# Shaping a minibinder for a PriB/PriC domain protein

A lone tyrosine is the only aromatic residue in this binding site, surrounded by small, hydrophobic and charged side chains. The site is mostly helical and belongs to a primosomal replication protein PriB/PriC domain protein from Enterobacterales. All structures and effects on binding described here are computed, not measured.

Target sequence: MTREELEQRRQAYLEAERAVLMGKSISINGQEMTMESLSVIRKGLEDIDAQLRAKTRPRSLHSVARF

Starting binder, 94 residues: SNVDIDALLADLEAGGVGLVDPNEEEDARRMHINVKGMSKSEKQMLLDNIVMTHKAIKSMRGLIKKGLADKYMKKIYRFNRKMFKAQARAYKRA

Folding the sequences together gives this model.
């Protein structure tokens, strides 16, 4: 998958996250479904970010996010 | 600022990509949004969210049609369809 295709996918996830978070602010019932959706979005974003990092730094030892 | 919600609903129904959850309508009903006493600004926030949710659905639908969606995006697409329907129903009651 190309960098551009990964970035298109990433943008769609960010739009979806914003929509879910805004919906939460207006007191949507079914908070468990909202949190499940955010968890799935974040798993997708982590996968995309890993693929983008591999394209940017293919030979480096991976850095560890501590914060 | 009268967004045509029925046009957005028609786009949602016309744009199916074969990923409709069989429980979509029931799940959307369970996402009941309480609109009693909703202020003008709260109603505007709901309308803004409806538009944003629809935009997210269109973006994901485009990637699904191109075969560029992963399994996570397909799950989020189905959830956003349910959320949109719940929001649109709530706005009409407000």

The binder meets the target mainly through its third and fourth helices and the loop between them. Each design makes replacements in the best design so far and is compared with it. Residues belong to the binder unless assigned to the target.

## D70->Y/I76->K

Problem: What do a tyrosine in the connecting loop and a lysine in helix 4 do?

Solution: The design comes out far behind in the prediction, with no reliable pose. D70 has a salt bridge to target R9, and I76 lies against target S37, V40 and I41. Losing the ion pair or putting charge on a hydrophobic patch could each be costly.

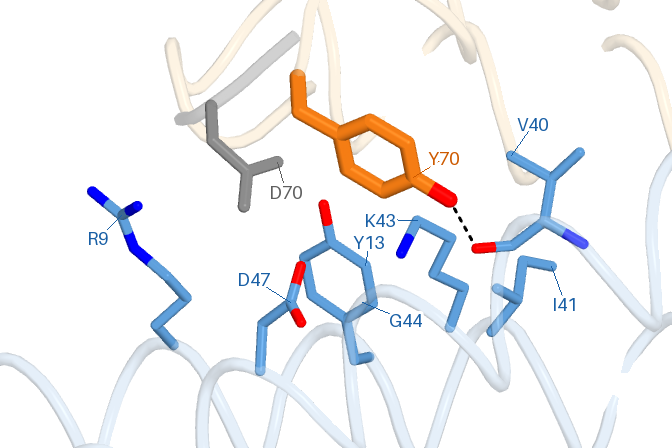
D70->Y near target R9, Y13 and D47, with the old side chain gray, the new one orange and target residues blue. The close-ups each come from a single predicted structure, whose polar contacts are dashed; the text goes by what most predictions agree on, which may be fewer bonds.

## A56->R/I76->V

Problem: Can helix 3 take an arginine while position 76 shrinks?

Solution: Computed binding goes down, and the binder's placement becomes uncertain. A56 sits against target E15 and A16, where arginine may lack room despite the nearby acid. Valine may also fill position 76 less well.

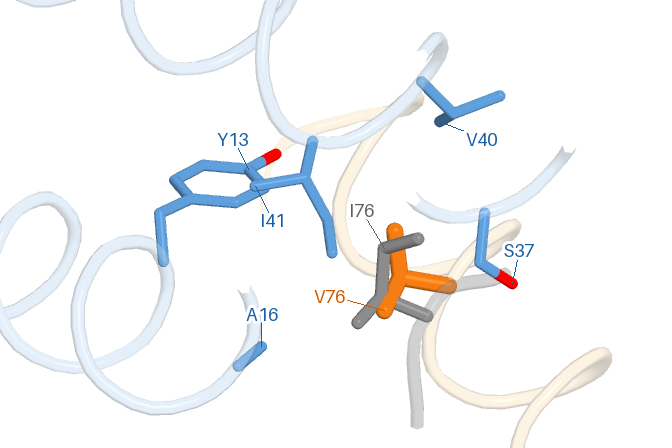
I76->V beside target S37, V40 and I41.

## M52->L/L63->Y

Problem: How do leucine and tyrosine fare along helix 3?

Solution: The pair is computed to be unfavorable and yields no trustworthy pose. M52 rests on target R18, A19 and M22, and L63 on target Q8. Either stiffer substitute might fit poorly.

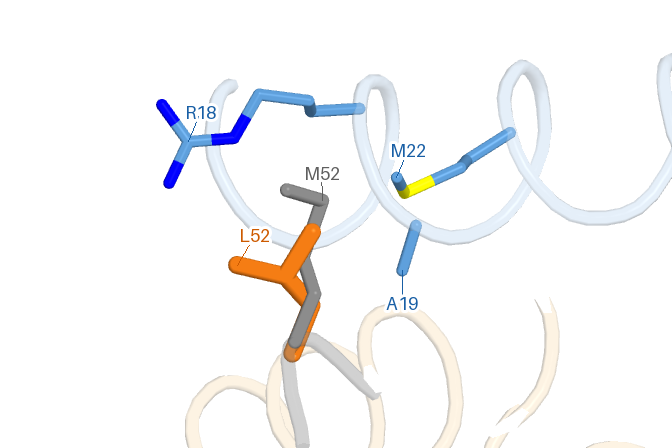
M52->L facing target R18, A19 and M22.

## S59->V/M73->A

Problem: What follows from valine in helix 3 and alanine in helix 4?

Solution: The modelled interface deteriorates. V59 touches target A12 but lacks the hydroxyl that bonded to target E15. A73 keeps the backbone hydrogen bond to target Y13 but no longer reaches target R9. Either loss may matter.

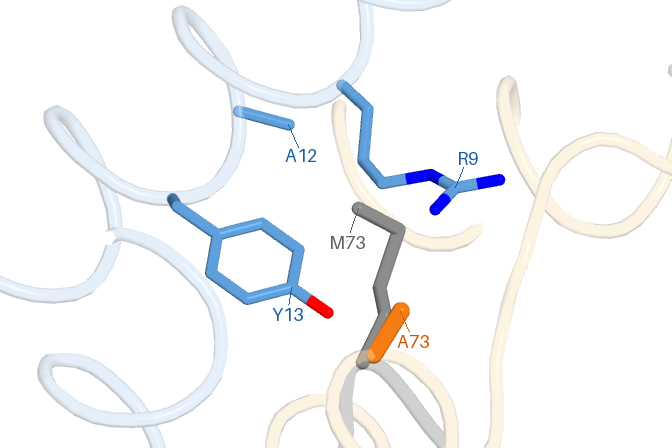
M73->A beside target R9, A12 and Y13.

## S59->T/F79->M

Problem: How do threonine at 59 and methionine at 79 compare with the originals?

Solution: The design comes out far ahead in the prediction and becomes the best design so far. Threonine has both a hydroxyl and a methyl group, so it keeps the bond to target E15 while touching target A12. In helix 4, M79 trades target V20 for E36 and retains target M33 and S37. K55 also gains a salt bridge to target E15. The credit cannot be divided between the replacements.

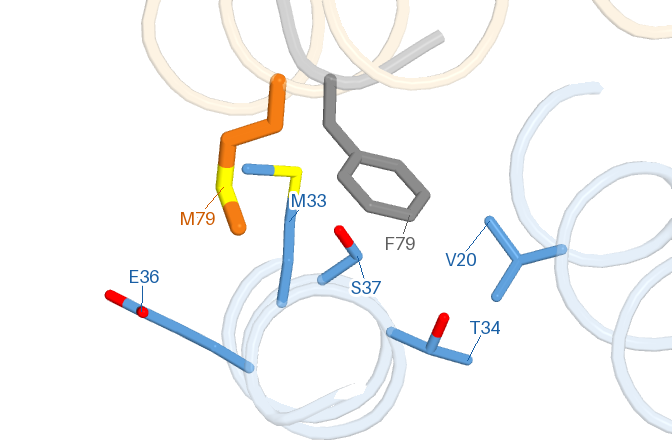
F79->M near target V20, M33, E36 and S37.

## D27->E/M79->F

Problem: What if phenylalanine returns, together with a longer acid in helix 2?

Solution: The combination is predicted to impair binding. Position 27 makes no lasting target contact in either form. F79 lacks methionine's contact with target E36, and the K55 salt bridge disappears, so suspicion falls on the ring.

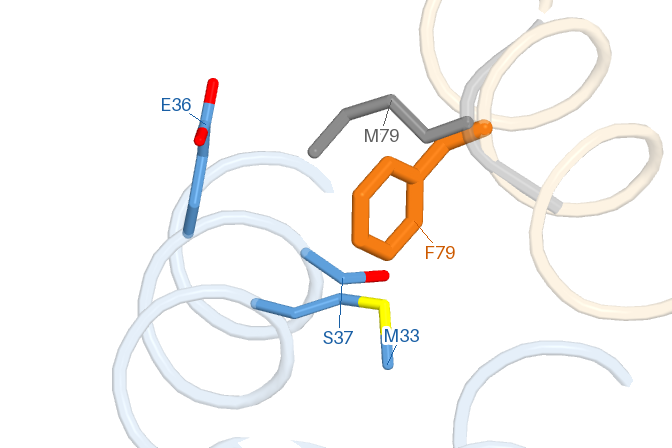
M79->F near target M33, E36 and S37.

## L63->F/I76->A

Problem: What happens when one hydrophobic side chain grows and another shrinks?

Solution: Computed binding stays about level, and neither replacement is kept. F63 adds target A12 to its contacts with target Q8 and R9, while A76 only grazes target V40 and I41. A gain may offset a loss, or both may be small.

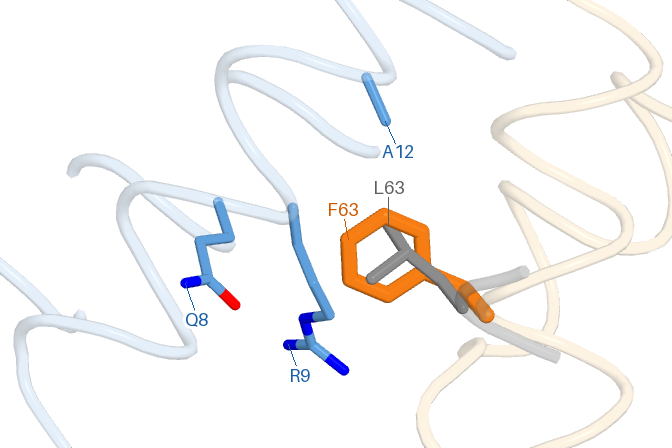
L63->F against target Q8, R9 and A12.

## N49->D/L63->H

Problem: Do aspartate and histidine suit the target-facing side of helix 3?

Solution: The modelled interface deteriorates sharply, and the pose shifts. N49 touches target M22 and hydrogen-bonds to the backbone of target G23, whereas D49, which cannot donate such a bond, engages target S25 and I26. H63 leaves target Q8 and R9 for A12 and E15. I33 and L46 lose target I28, so the new hydrogen bonds apparently fail to pay for the displacement.

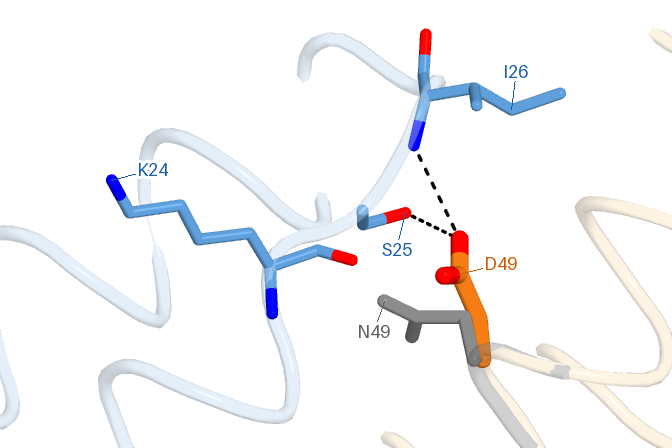
N49->D near target K24, S25 and I26, with the old binder laid onto the new pose.

## L63->M

Problem: Does a more flexible side chain matter at 63?

Solution: Predicted binding is essentially unchanged, and leucine stays. Methionine covers the same target Q8 and R9, suggesting some tolerance among hydrophobic side chains.

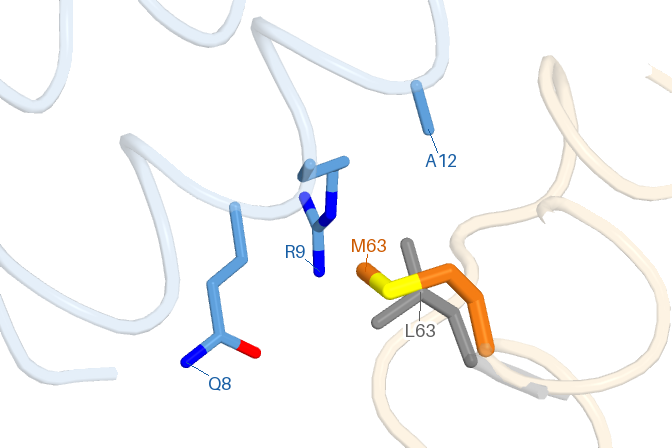
L63->M beside target Q8, R9 and A12.

## M60->D/L68->K

Problem: How do new charges in helix 3 and the following loop behave?

Solution: Computed binding goes down steeply. K68 forms a salt bridge with target E5 but gives up leucine's contact with target M1. M60 only brushes target A12 and A16, and D60 brushes just the former. An acid beside this nonpolar surface may be costly to strip of water.

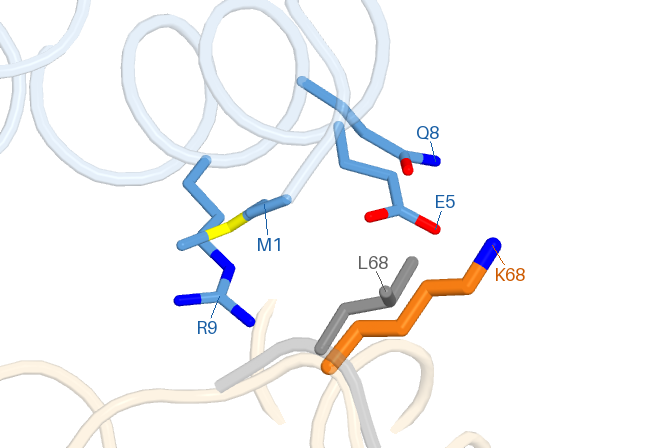
L68->K near target M1, E5, Q8 and R9.

## E42->D/M79->F

Problem: How does phenylalanine at 79 fare with a shorter acid in helix 3?

Solution: This design falls far behind in the prediction. Position 42 has no stable target contact before or after. F79 reaches target V20 and T34 but loses target E36, as does the salt bridge from K75. Touching more residues need not mean fitting better.

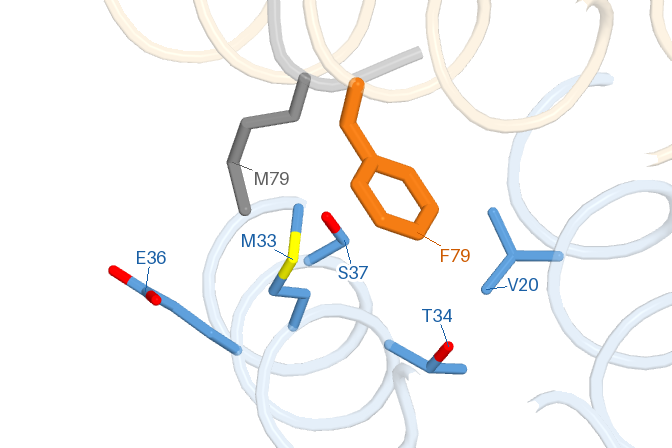
M79->F among target V20, M33, T34, E36 and S37.

## I33->M/M60->R

Problem: What do longer side chains do at loop position 33 and at 60?

Solution: They are computed to be strongly unfavorable, and the binder moves. The new methionine keeps target I28 and adds target M33. R60 leaves the target's alanines to pair with target E36, while N49 loses target M22 and G23. The arginine may favor a poorer placement, though it is not tested alone.

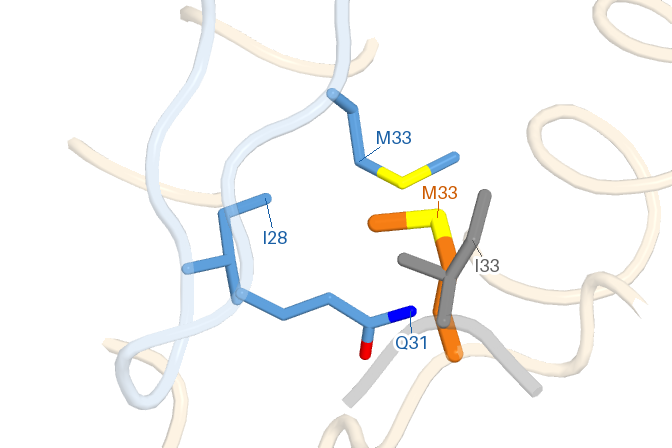
I33->M near target I28, Q31 and M33, with the old binder laid onto the new pose.

## Y72->D/M79->F

Problem: What if helix 4 loses one aromatic ring and gains another?

Solution: The modelled interface deteriorates. Y72 spans target Y13, V40, K43 and G44, but the short, charged D72 reaches only target V40. F79 again exchanges target E36 for V20 and T34. Both replacements could contribute.

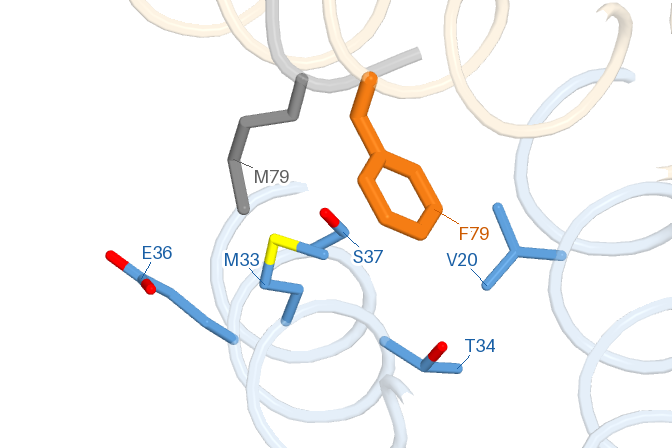
M79->F facing target V20, M33, T34, E36 and S37.

## H54->F/K58->R

Problem: Do two helix 3 positions outside the interface make a difference?

Solution: The pair is predicted to improve binding and is carried forward. Neither position touches the target steadily, before or after, and the K55 and K75 salt bridges vanish. The contacts do not explain this gain.

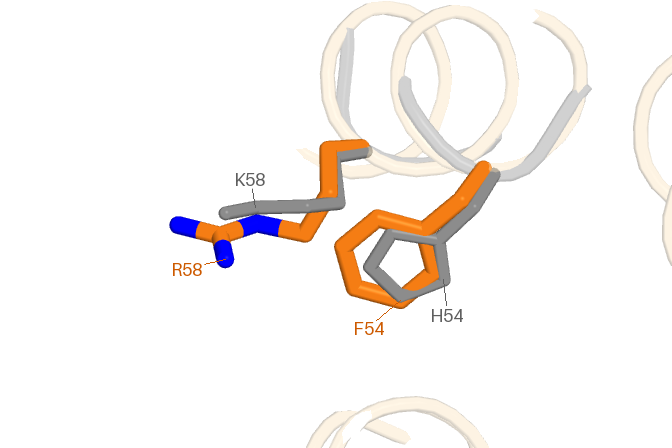
H54->F/K58->R, with no target residue close enough to be drawn.

## M45->F

Problem: Is an aromatic ring suitable at 45 in helix 3?

Solution: Computed binding drops a long way. F45 keeps target I26 and adds target M22, but N49 loses its bond to the backbone of target G23, and M83 loses target M33. The rigid ring probably disturbs the surrounding fit.

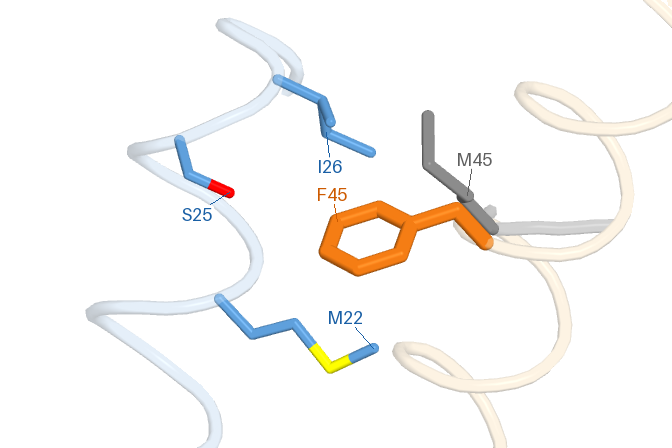
M45->F beside target M22, S25 and I26.

## N49->F/T59->Y

Problem: Can aromatics stand in for two small polar residues on helix 3?

Solution: The replacements are predicted to impair binding severely, and no dependable pose emerges. N49 and T59 hydrogen-bond to target G23 and E15, respectively. Large rings would likely break those bonds and crowd the target's helix.

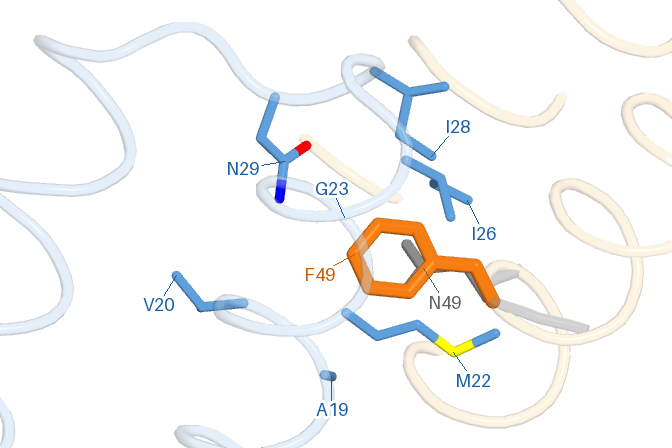
N49->F near target M22, G23 and I26, with the variant laid onto the earlier design's pose.

## T59->S/M79->F

Problem: What happens when 59 and 79 both regain their starting residues?

Solution: The design ends up far behind in the prediction. S59 keeps both target A12 and E15, while F79 swaps target E36 for M33. These modest changes hardly explain so large a drop, but it supports the threonine and methionine pairing.

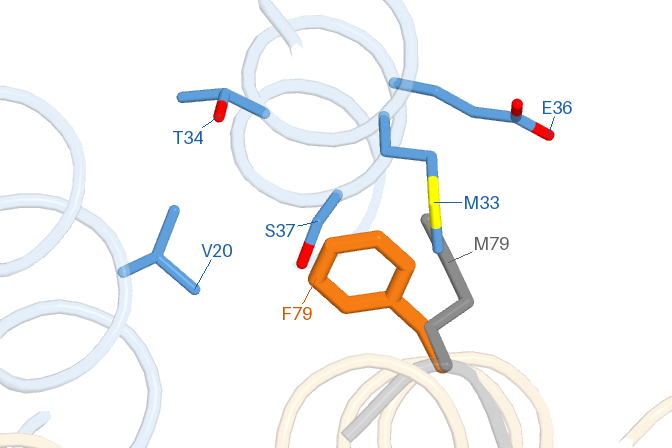
M79->F close to target M33, E36 and S37.

## I76->L

Problem: Does moving the branch point of this helix 4 side chain matter?

Solution: The modelled interface improves, and the replacement is kept. L76 retains target I41 and turns from target S37 and V40 toward Y13 and A16, while K75 regains its salt bridge to target E36. Branching farther from the backbone seems to let leucine bridge two target helices.

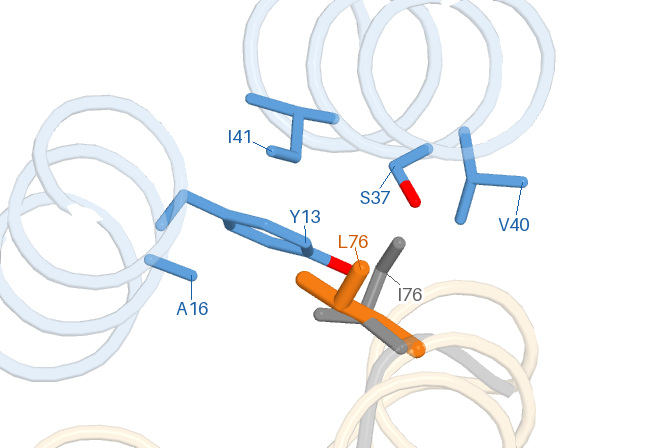
I76->L among target Y13, A16, S37, V40 and I41.

## The final design

The best design overall carries H54->F/K58->R/S59->T/I76->L/F79->M. It comes out far ahead of the start in the prediction, with a confidently modelled interface.

Final sequence: SNVDIDALLADLEAGGVGLVDPNEEEDARRMHINVKGMSKSEKQMLLDNIVMTFKAIRTMRGLIKKGLADKYMKKLYRMNRKMFKAQARAYKRA

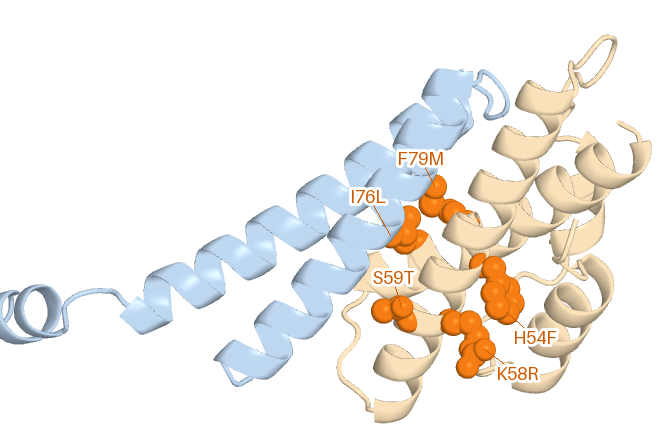
The whole final complex, target pale blue and binder pale orange, with side chains that differ from the start as orange spheres.

## What this target wants from a binder

Around target Y13 and R9, the predictions favor an acid at 70, an aromatic at 72, methionine at 73 and leucine at 76, with L68 covering target M1. Along helix 3, they favor small hydrogen-bonding residues at 49 and 59, alanine at 56, and flexible methionines at 45 and 52. I33 and L46 supply hydrophobic cover for target I28, and methionine at 79 lies against target E36 and S37. Position 63 accepts leucine or methionine, and F54 with R58 is favored for unclear reasons.

The predictions argue against phenylalanine at 45 or 79, rings at 49 and 59, and new charges at 56, 60, 68, 72 or 76, even where a salt bridge forms. Most of these preferences come from paired replacements and remain tentative; the cases for methionine over phenylalanine at 45 and leucine over isoleucine at 76 each rest on a replacement made alone.